# A nanobody against a Pallidibacillus metal-sulfur cluster assembly factor

Target, the metal-sulfur cluster assembly factor: MTIEDKIYEELKFVFDPEFGVSIVDLGYIYQLHVDEQYNVKITMTCISESVQIQDWLKSGVEFAVASVDGIKSVTVELVSEPKWNPSMMKKSIKNELIGIKEK

Starting nanobody, numbered sequentially: QVQLQESGGGLVQPGGSLRLSCAASGRISSRNQMSWFRQAPGKEREFVAVADGRTGSTFYADSVQGRFTVSRDDAKNTVYLQMNSLKPEDTAVYYCAISQLDRSGYSSWYWGQGTQVTVSA

Backbone model:
């Protein structure tokens, strides 16, 4: 497994508090970059405009990345562009969320 | 399979307190997130509070911050919601939820049946 693969495995355990779904499955991670000195930059988004939810998710991502052996630093940038949309979710997750909402 | 059972709901006067419990049974990952949601009549289900079993962190919706406390007893796979200074606006069916990864590493989530909380003079 590459270092990037190990980071993504940890990010799966970061759950959006409003949807209860892994942020990886929601498509929140736009970019992951690891430089030669093992500094990590993550560009991500989220659906919520709440500063508290945004801070919760950023901290969760920082914690997840820092738990991977060999990482020197982590920077998480929350962006609004490109704007998140439902097509960014895994198809299986999208179908279940739609089904739950329509109950 | 995971089953969730809420308890502790009831009728209380404004300013009163209630403590909700939710016991999870079945295949429970140690790296899970347990949370509370609520749904008032005619409204969409909304987030209330979350306790992350992986990090120990908690988080609250603005409307309940400072009045509600979420906690976990991981030995019993149980999450609690201590609700203080209750207001009529807190009247809703309260749902427990758990988020975890299945054995294949995909998201899985489960909901309880809900427990009614009514805050009325």
């Amino acid at each position: 497994m590459t270092i990037e693969d190990k980071i993504y495995e940890e990010l799966k355990f970061v759950f959006d508090p409003e949807f209860g779904v892994s942020i990886v499955d929601l498509g929140y991670i736009y970019q992951l970059h690891v430089d030669e000195q093992y500094n990590v930059k993550i560009t991500m988004t989220c659906i919520s405009e709440s500063v508290q939810i945004q801070d919760w998710l950023k901290s969760g991502v920082e914690f997840a990345v820092a738990s991977v052996d060999g990482i020197k630093s982590v920077t998480v940038e929350l962006v609004s562009e490109p704007k998140w949309n439902p097509s960014m979710m895994k198809k299986s997750i999208k179908n279940e969320l739609i089904g739950i909402k329509e109950k | 399979q995971v089953q969730l059972q809420e308890s502790g709901g009831g009728l209380v006067q404004p300013g009163g307190s209630l403590r909700l419990s939710c016991a999870a049974s079945g295949r429970i990952s140690s790296r899970n997130q347990m949370s509370w949601f609520r749904q008032a009549p005619g409204k969409e289900r909304e987030f209330v509070a979350v306790a992350d079993g992986r990090t120990g962190s908690t988080f609250y919706a603005d409307s309940v911050q400072g009045r509600f406390t979420v906690s976990r007893d991981d030995a019993k796979n149980t999450v609690y919601l201590q609700m203080n200074s209750l207001k009529p606006e807190d009247t809703a069916v309260y749902y427990c939820a758990i988020s975890q990864l299945d054995r294949s590493g995909y998201s899985s989530w489960y909901w309880g049946q809900g427990t009614q909380v009514t805050v009325s003079a």

The structures and binding effects described here, however plausible, are computed rather than measured.

## CDR3 and the target's F15–G20 loop

Trial 1 makes G56H, L101V and W109R, and the predicted grip on the target tightens. W109 lay against target V21, L97 and I100; R109 instead packs against F19 and G20 and hydrogen-bonds to the backbone of E18 and F19. V101 keeps leucine's partners, and H56 makes no lasting contact. Arginine's long reach and polar tip plausibly suit this exposed backbone, though no edit is isolated. All three enter the working design.

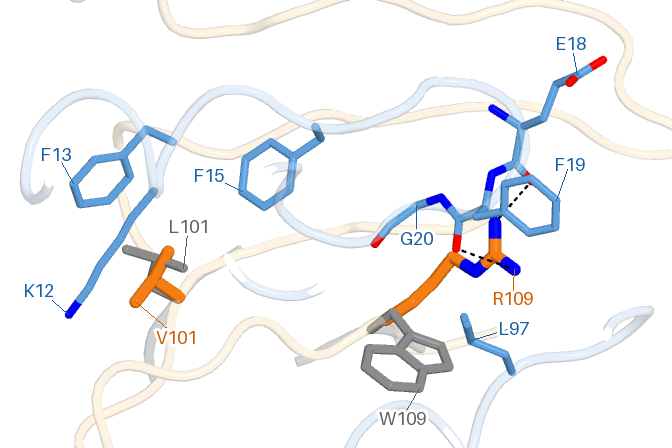
W109R and L101V near target F13, F15, E18 and F19, with old side chains gray, new ones orange and target residues blue. Each close-up shows one of several predicted models, with close polar atoms joined by dashes; only those that persist from model to model count as bonds in the text.

Trial 2 adds G105D and S108R, and the variant is a stronger predicted binder than the working design. Where glycine only grazed target K12, D105 forms a salt bridge with it and a backbone hydrogen bond to K90. R108 just brushes target G20. Charge pairing is one possible explanation, but the edits arrive together. Both are kept.

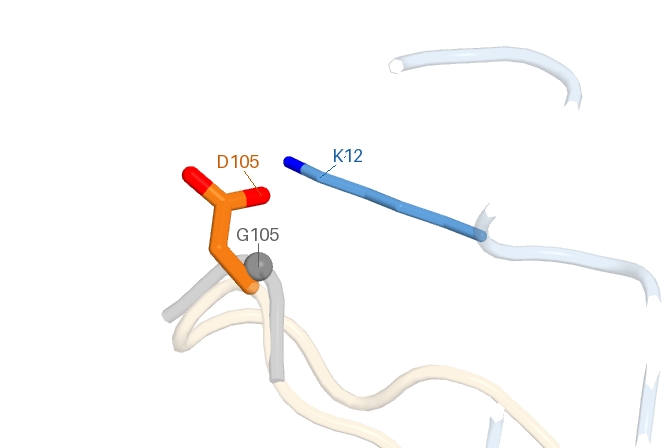
G105D beside target K12.

## The target's E10–F13 helix and the loop beyond

Trial 3 tests R31G and R54S; the computed verdict is strongly detrimental. Binder R31 had paired with target E10 and packed against F13, while R54 covered F13 and F63. The small replacements hardly reach these residues, so the likely cost is a lost salt bridge and uncovered aromatic surface. Both edits are dropped.

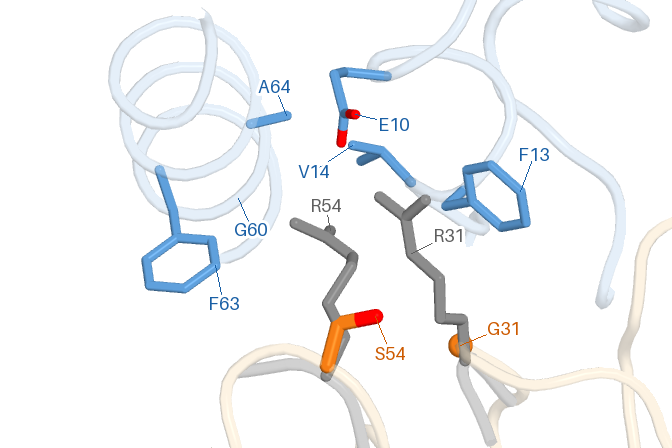
R54S and R31G near target E10, F13 and F63.

Carrying the reversions V101L and D105G in trial 4, the binder is predicted to bind like the working design, which stays unchanged. Leucine meets target K12, F13 and F15 just as valine does. Glycine gives up the K12 salt bridge, suggesting that this pair is less important than it looks.

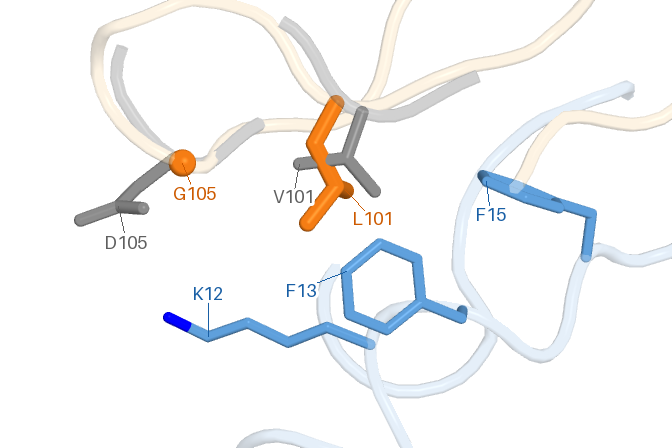
V101L and D105G near target K12, F13 and F15.

Trial 5 compares R31K, S57D and Y106M with the working design: equivalent in predicted binding, and not adopted. K31 preserves the salt bridge to target E10 and the packing on F13, so either long cation seems to serve. D57 still rests on target W56, and M106 retains I93 while adding S92.

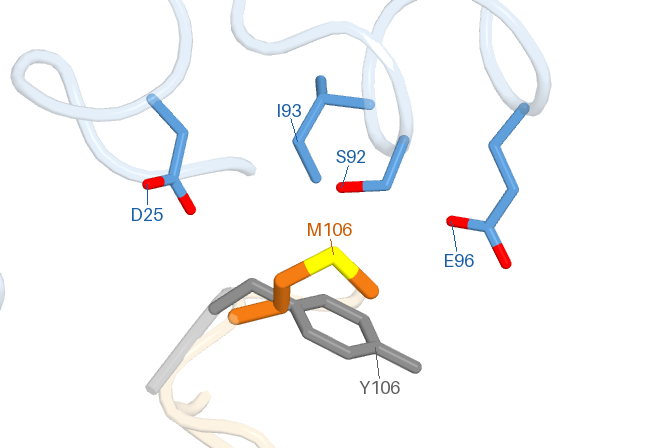
Y106M beside target S92 and I93.

Trial 6 makes S107Q and R109H, and the modelled grip loosens sharply. S107 had hydrogen-bonded to target S22 and D25; glutamine keeps the S22 bond but loses D25 and the packing on F15. H109 touches only target G20, without arginine's backbone bonds. Either loss could weaken the hold on this loop, and neither edit is kept.

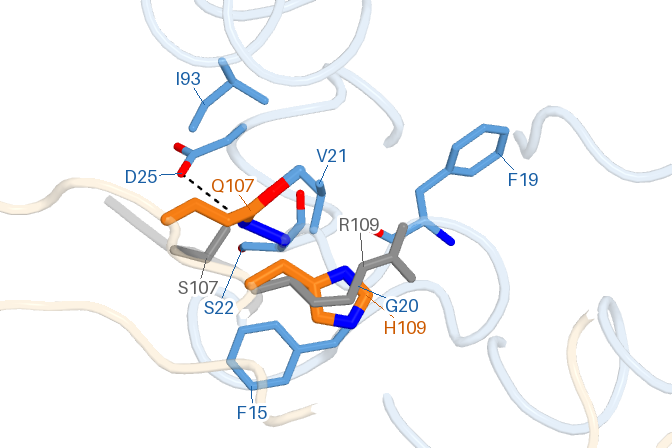
S107Q and R109H near target F19, G20, S22 and D25.

## The target's W56 face and its neighbors

In trial 7, the F59S variant is no different from the working design in predicted binding. Serine still touches target W56 but leaves Q52 and I53, while binder V50 picks up P17. The ring's wider coverage appears dispensable, although the working design retains F59.

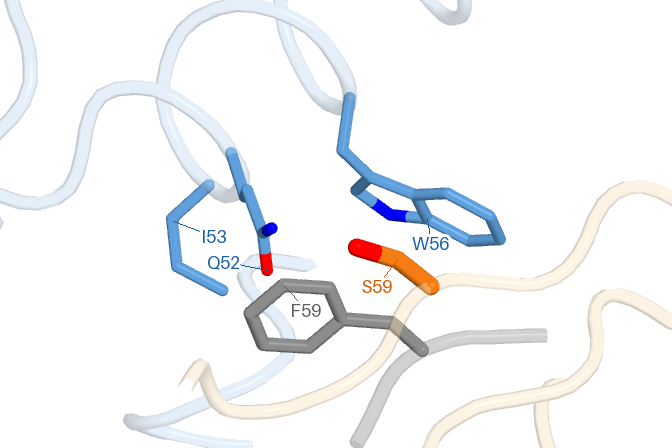
F59S near target Q52, I53 and W56.

Trial 8 combines R31T, D52R and R108G, with a strongly unfavorable predicted verdict. T31 stays on target F13 but loses the E10 salt bridge. R52 keeps aspartate's packing on target W56 and adds a bond to its backbone, while position 108 remains marginal. The missing salt bridge is a likely cause, though the charge reversal at 52 may contribute. The set is discarded.

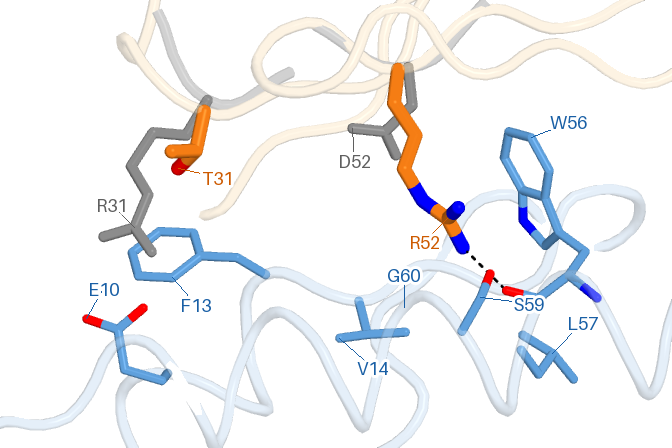
D52R and R31T near target E10, F13 and W56.

With R31Y, S107G and R109K in trial 9, the binder is expected to bind far worse than the working design. Y31 touches target F13 without pairing with E10, G107 forfeits serine's hydrogen bonds, and K109 bonds to the backbone of F19 but no longer E18. Polar contacts thin out at all three sites, and new bonds from binder R54 to target E10 and S67 apparently cannot compensate. None is retained.

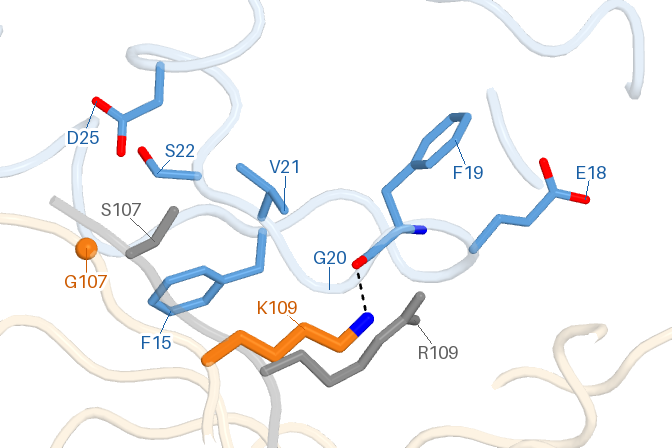
R109K and S107G near target E18, F19, S22 and D25.

Trial 10 sets D52N, S57E and S107T against the working design: much weaker by prediction, and rejected. N52 and E57 still lie against target W56, and T107 keeps serine's hydrogen bonds. Only some packing goes, between binder 107 and target S22 and between binder R54 and target F13. The contacts do not explain so large a drop.

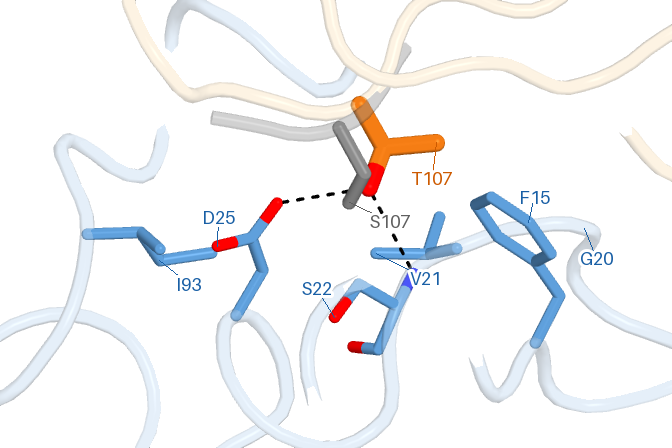
S107T near target F15, V21, S22 and D25.

Trial 11 introduces D52W, T58I and V101Q, and the computed grip loosens. W52 extends from target W56 to G60 and F63 and bonds to the F13 backbone, while binder R54 loses F13. Q101 gains a bond to the backbone of target K12 but leaves F15; position 58 still only skims W56. Crowding in CDR2 or lost nonpolar contact with F15 may outweigh the gains. The edits are dropped.

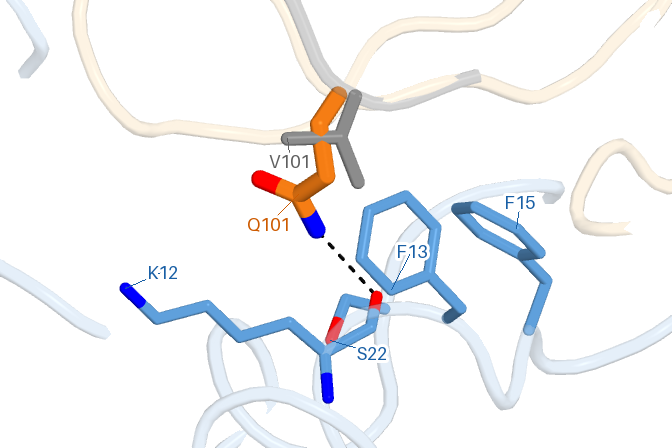
V101Q near target K12, F13 and F15.

In trial 12, the V50I and D52E variant is a weaker predicted binder and is set aside. Both larger side chains keep target W56, and I50 also reaches P17. Elsewhere, despite small gains, binder R54, S99 and S107 lose packing on target F13, G20 and F15, respectively. The added bulk may subtly change how the nanobody sits.

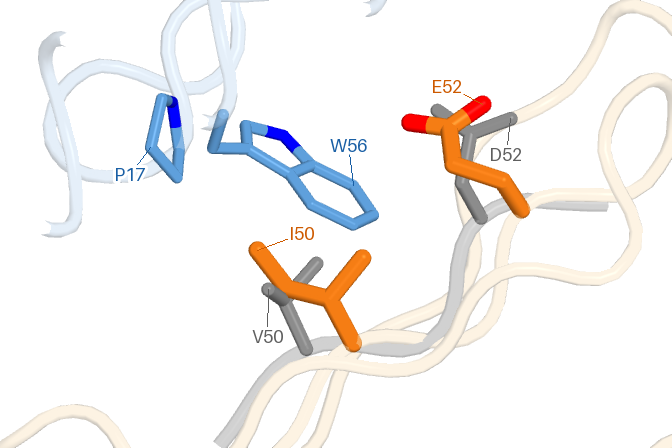
V50I and D52E near target P17 and W56.

## The target's F13–F63 patch and the E18–D25 stretch

Trial 13 tries R31N, R54Y and R109Y; the modelled verdict is severely detrimental. Y54 keeps arginine's partners, target F13 and F63, adds A64 and hydrogen-bonds to E10. However, N31 loses the E10 salt bridge, and Y109 retains only its contact with target G20. Those losses plausibly dominate, and the combination is rejected.

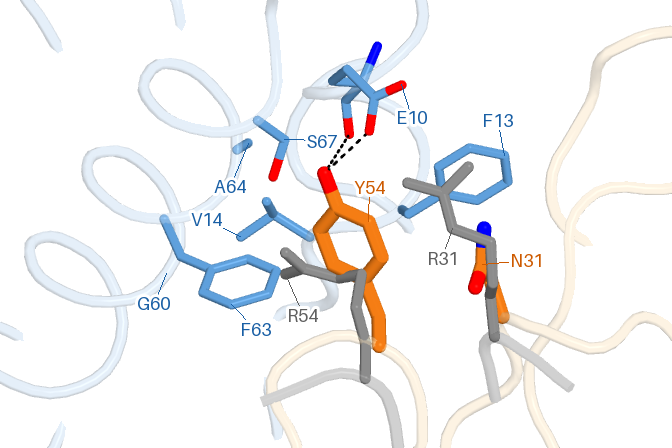
R54Y and R31N near target E10, F13, F63 and A64.

Carrying only R109F in trial 14, the binder is predicted to bind worse, so R109 stays. Phenylalanine still packs against target F19 and G20 but cannot donate hydrogen bonds to the backbone of E18 and F19. Binder S99 also loses its packing on G20. This isolated edit suggests that the site rewards arginine's hydrogen bonds beyond mere bulk.

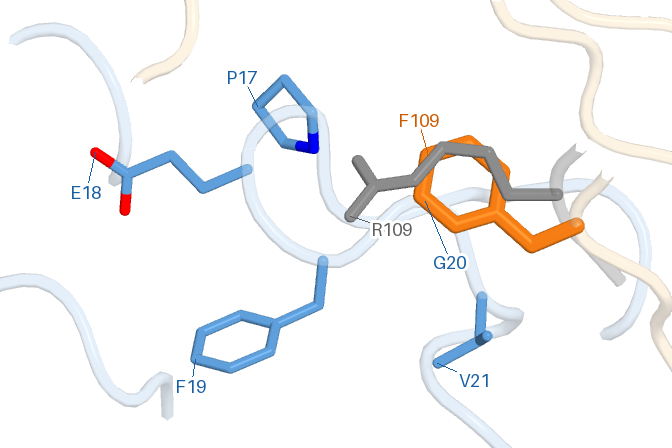
R109F beside target E18, F19 and G20.

Trial 15 weighs D105G with R109F against the working design: weaker in the prediction, and not kept. F109 again lacks the backbone bonds, now resting on target G20 and I100, and G105 gives up the K12 salt bridge. Since R109F alone gives a similar outcome, it could account for the loss.

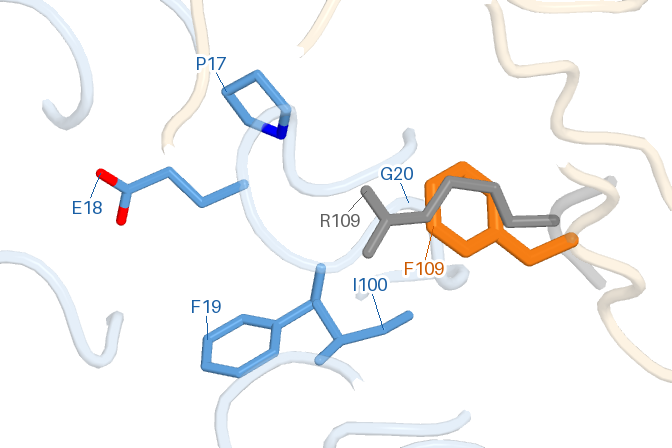
R109F near target E18, F19, G20 and I100.

Trial 16 makes R54V, S99Y and Y106K, and the expected grip slackens. V54 keeps target F13 and F63, but K106 leaves I93. Y99 trades serine's bond to the target G20 backbone for one to D25 and spreads over V21, S22 and I93. The pose shifts, and binder S107 loses contacts with F15, V21 and S22. Tyrosine may be intruding on S107's space, at a cost that new salt bridges to target K90 and E96 do not repay. None carries forward.

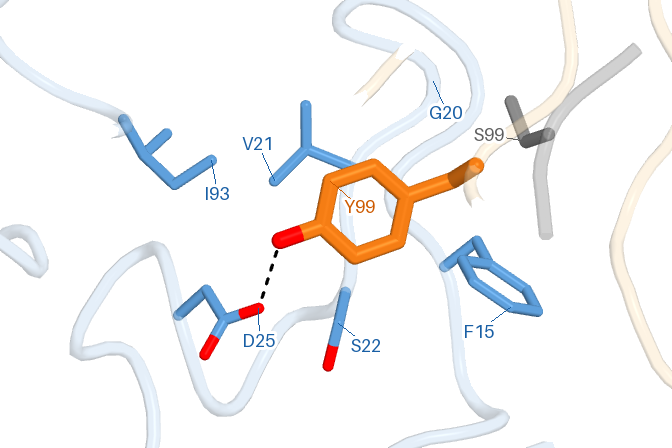
S99Y near target F15, V21, S22, D25 and I93.

In trial 17, the R54Y variant is a stronger predicted binder and becomes the working design. Tyrosine extends arginine's packing on target F13 and F63 to A64, and hydrogen-bonds to both the side chain and backbone of E10. Binder S57 also gains a bond to target W56. A ring tipped with a hydroxyl seems well matched to this aromatic patch with a polar edge. The result also points to R31N, R109Y or both as the problem in trial 13.

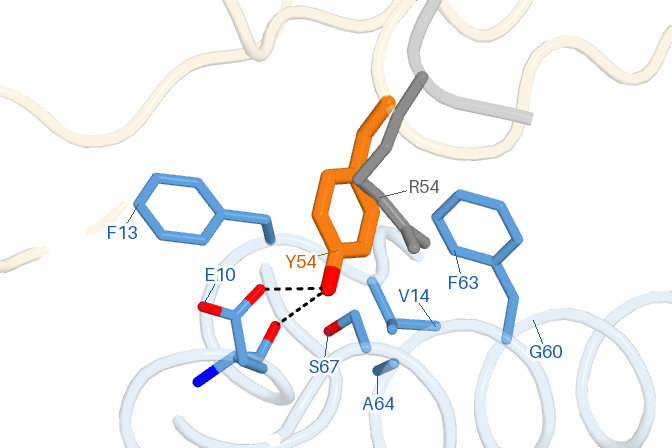
R54Y near target E10, F13, F63 and A64.

Trial 18 tests Y54W, Y106L and S107F; the predicted verdict is heavily detrimental. W54 holds only target F63, abandoning E10, F13 and A64. L106 loses target K90 and I93, and F107 packs along the loop without serine's bonds to S22 and D25. Nonpolar bulk appears a poor substitute for these specific contacts, though the blame cannot be divided. All three are dropped.

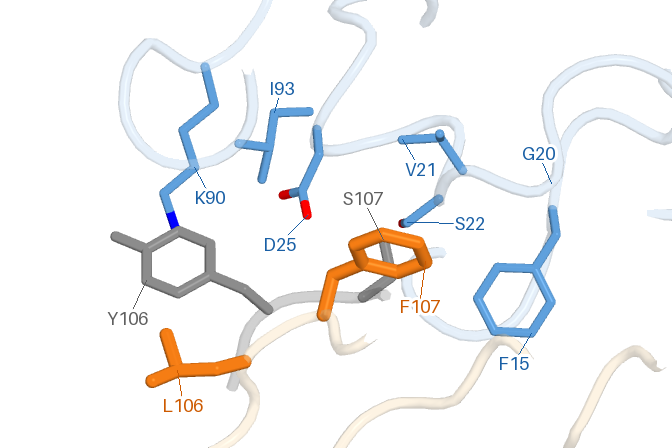
S107F and Y106L near target S22, D25, K90 and I93.

## What this target wants

The best design comes from trial 17 and carries R54Y, G56H, L101V, G105D, S108R and W109R. It is predicted to bind far better than the start, with a confidently modelled interface.

Final nanobody: QVQLQESGGGLVQPGGSLRLSCAASGRISSRNQMSWFRQAPGKEREFVAVADGYTHSTFYADSVQGRFTVSRDDAKNTVYLQMNSLKPEDTAVYYCAISQVDRSDYSRRYWGQGTQVTVSA

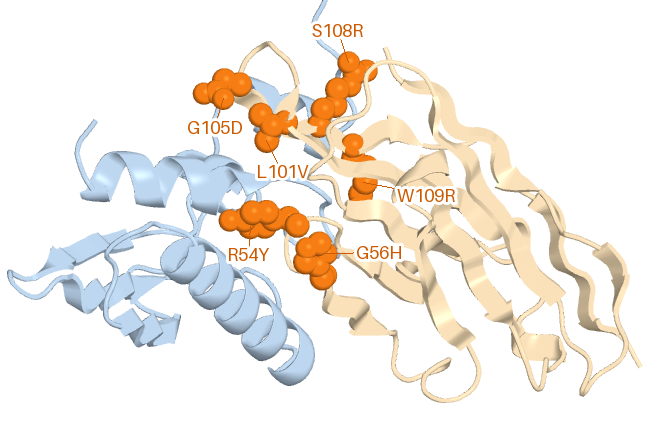
The final complex, with the target pale blue, the binder pale orange and side chains that differ from the start as orange spheres.

The predictions favor tyrosine at binder position 54, covering target F13 and F63 while bonding to E10, and arginine at 109, bonding to the backbone of E18 and F19. Single edits support both choices.

Combined edits suggest a long cation, arginine or lysine, at binder 31 to pair with target E10, and serine at 107 to bond with S22 and D25. Every trial that removes the charge at 31 or replaces S107, even with threonine, fares far worse. They also favor keeping binder D52 against target W56, a small S99 beside G20, and valine or leucine at 101 over F13 and F15.

Binder positions 59 and 105 look more forgiving. The predictions argue against nonpolar replacements for the hydrogen-bonding residues at 107 and 109, and against enlarging 52 or 99 merely to gain contacts.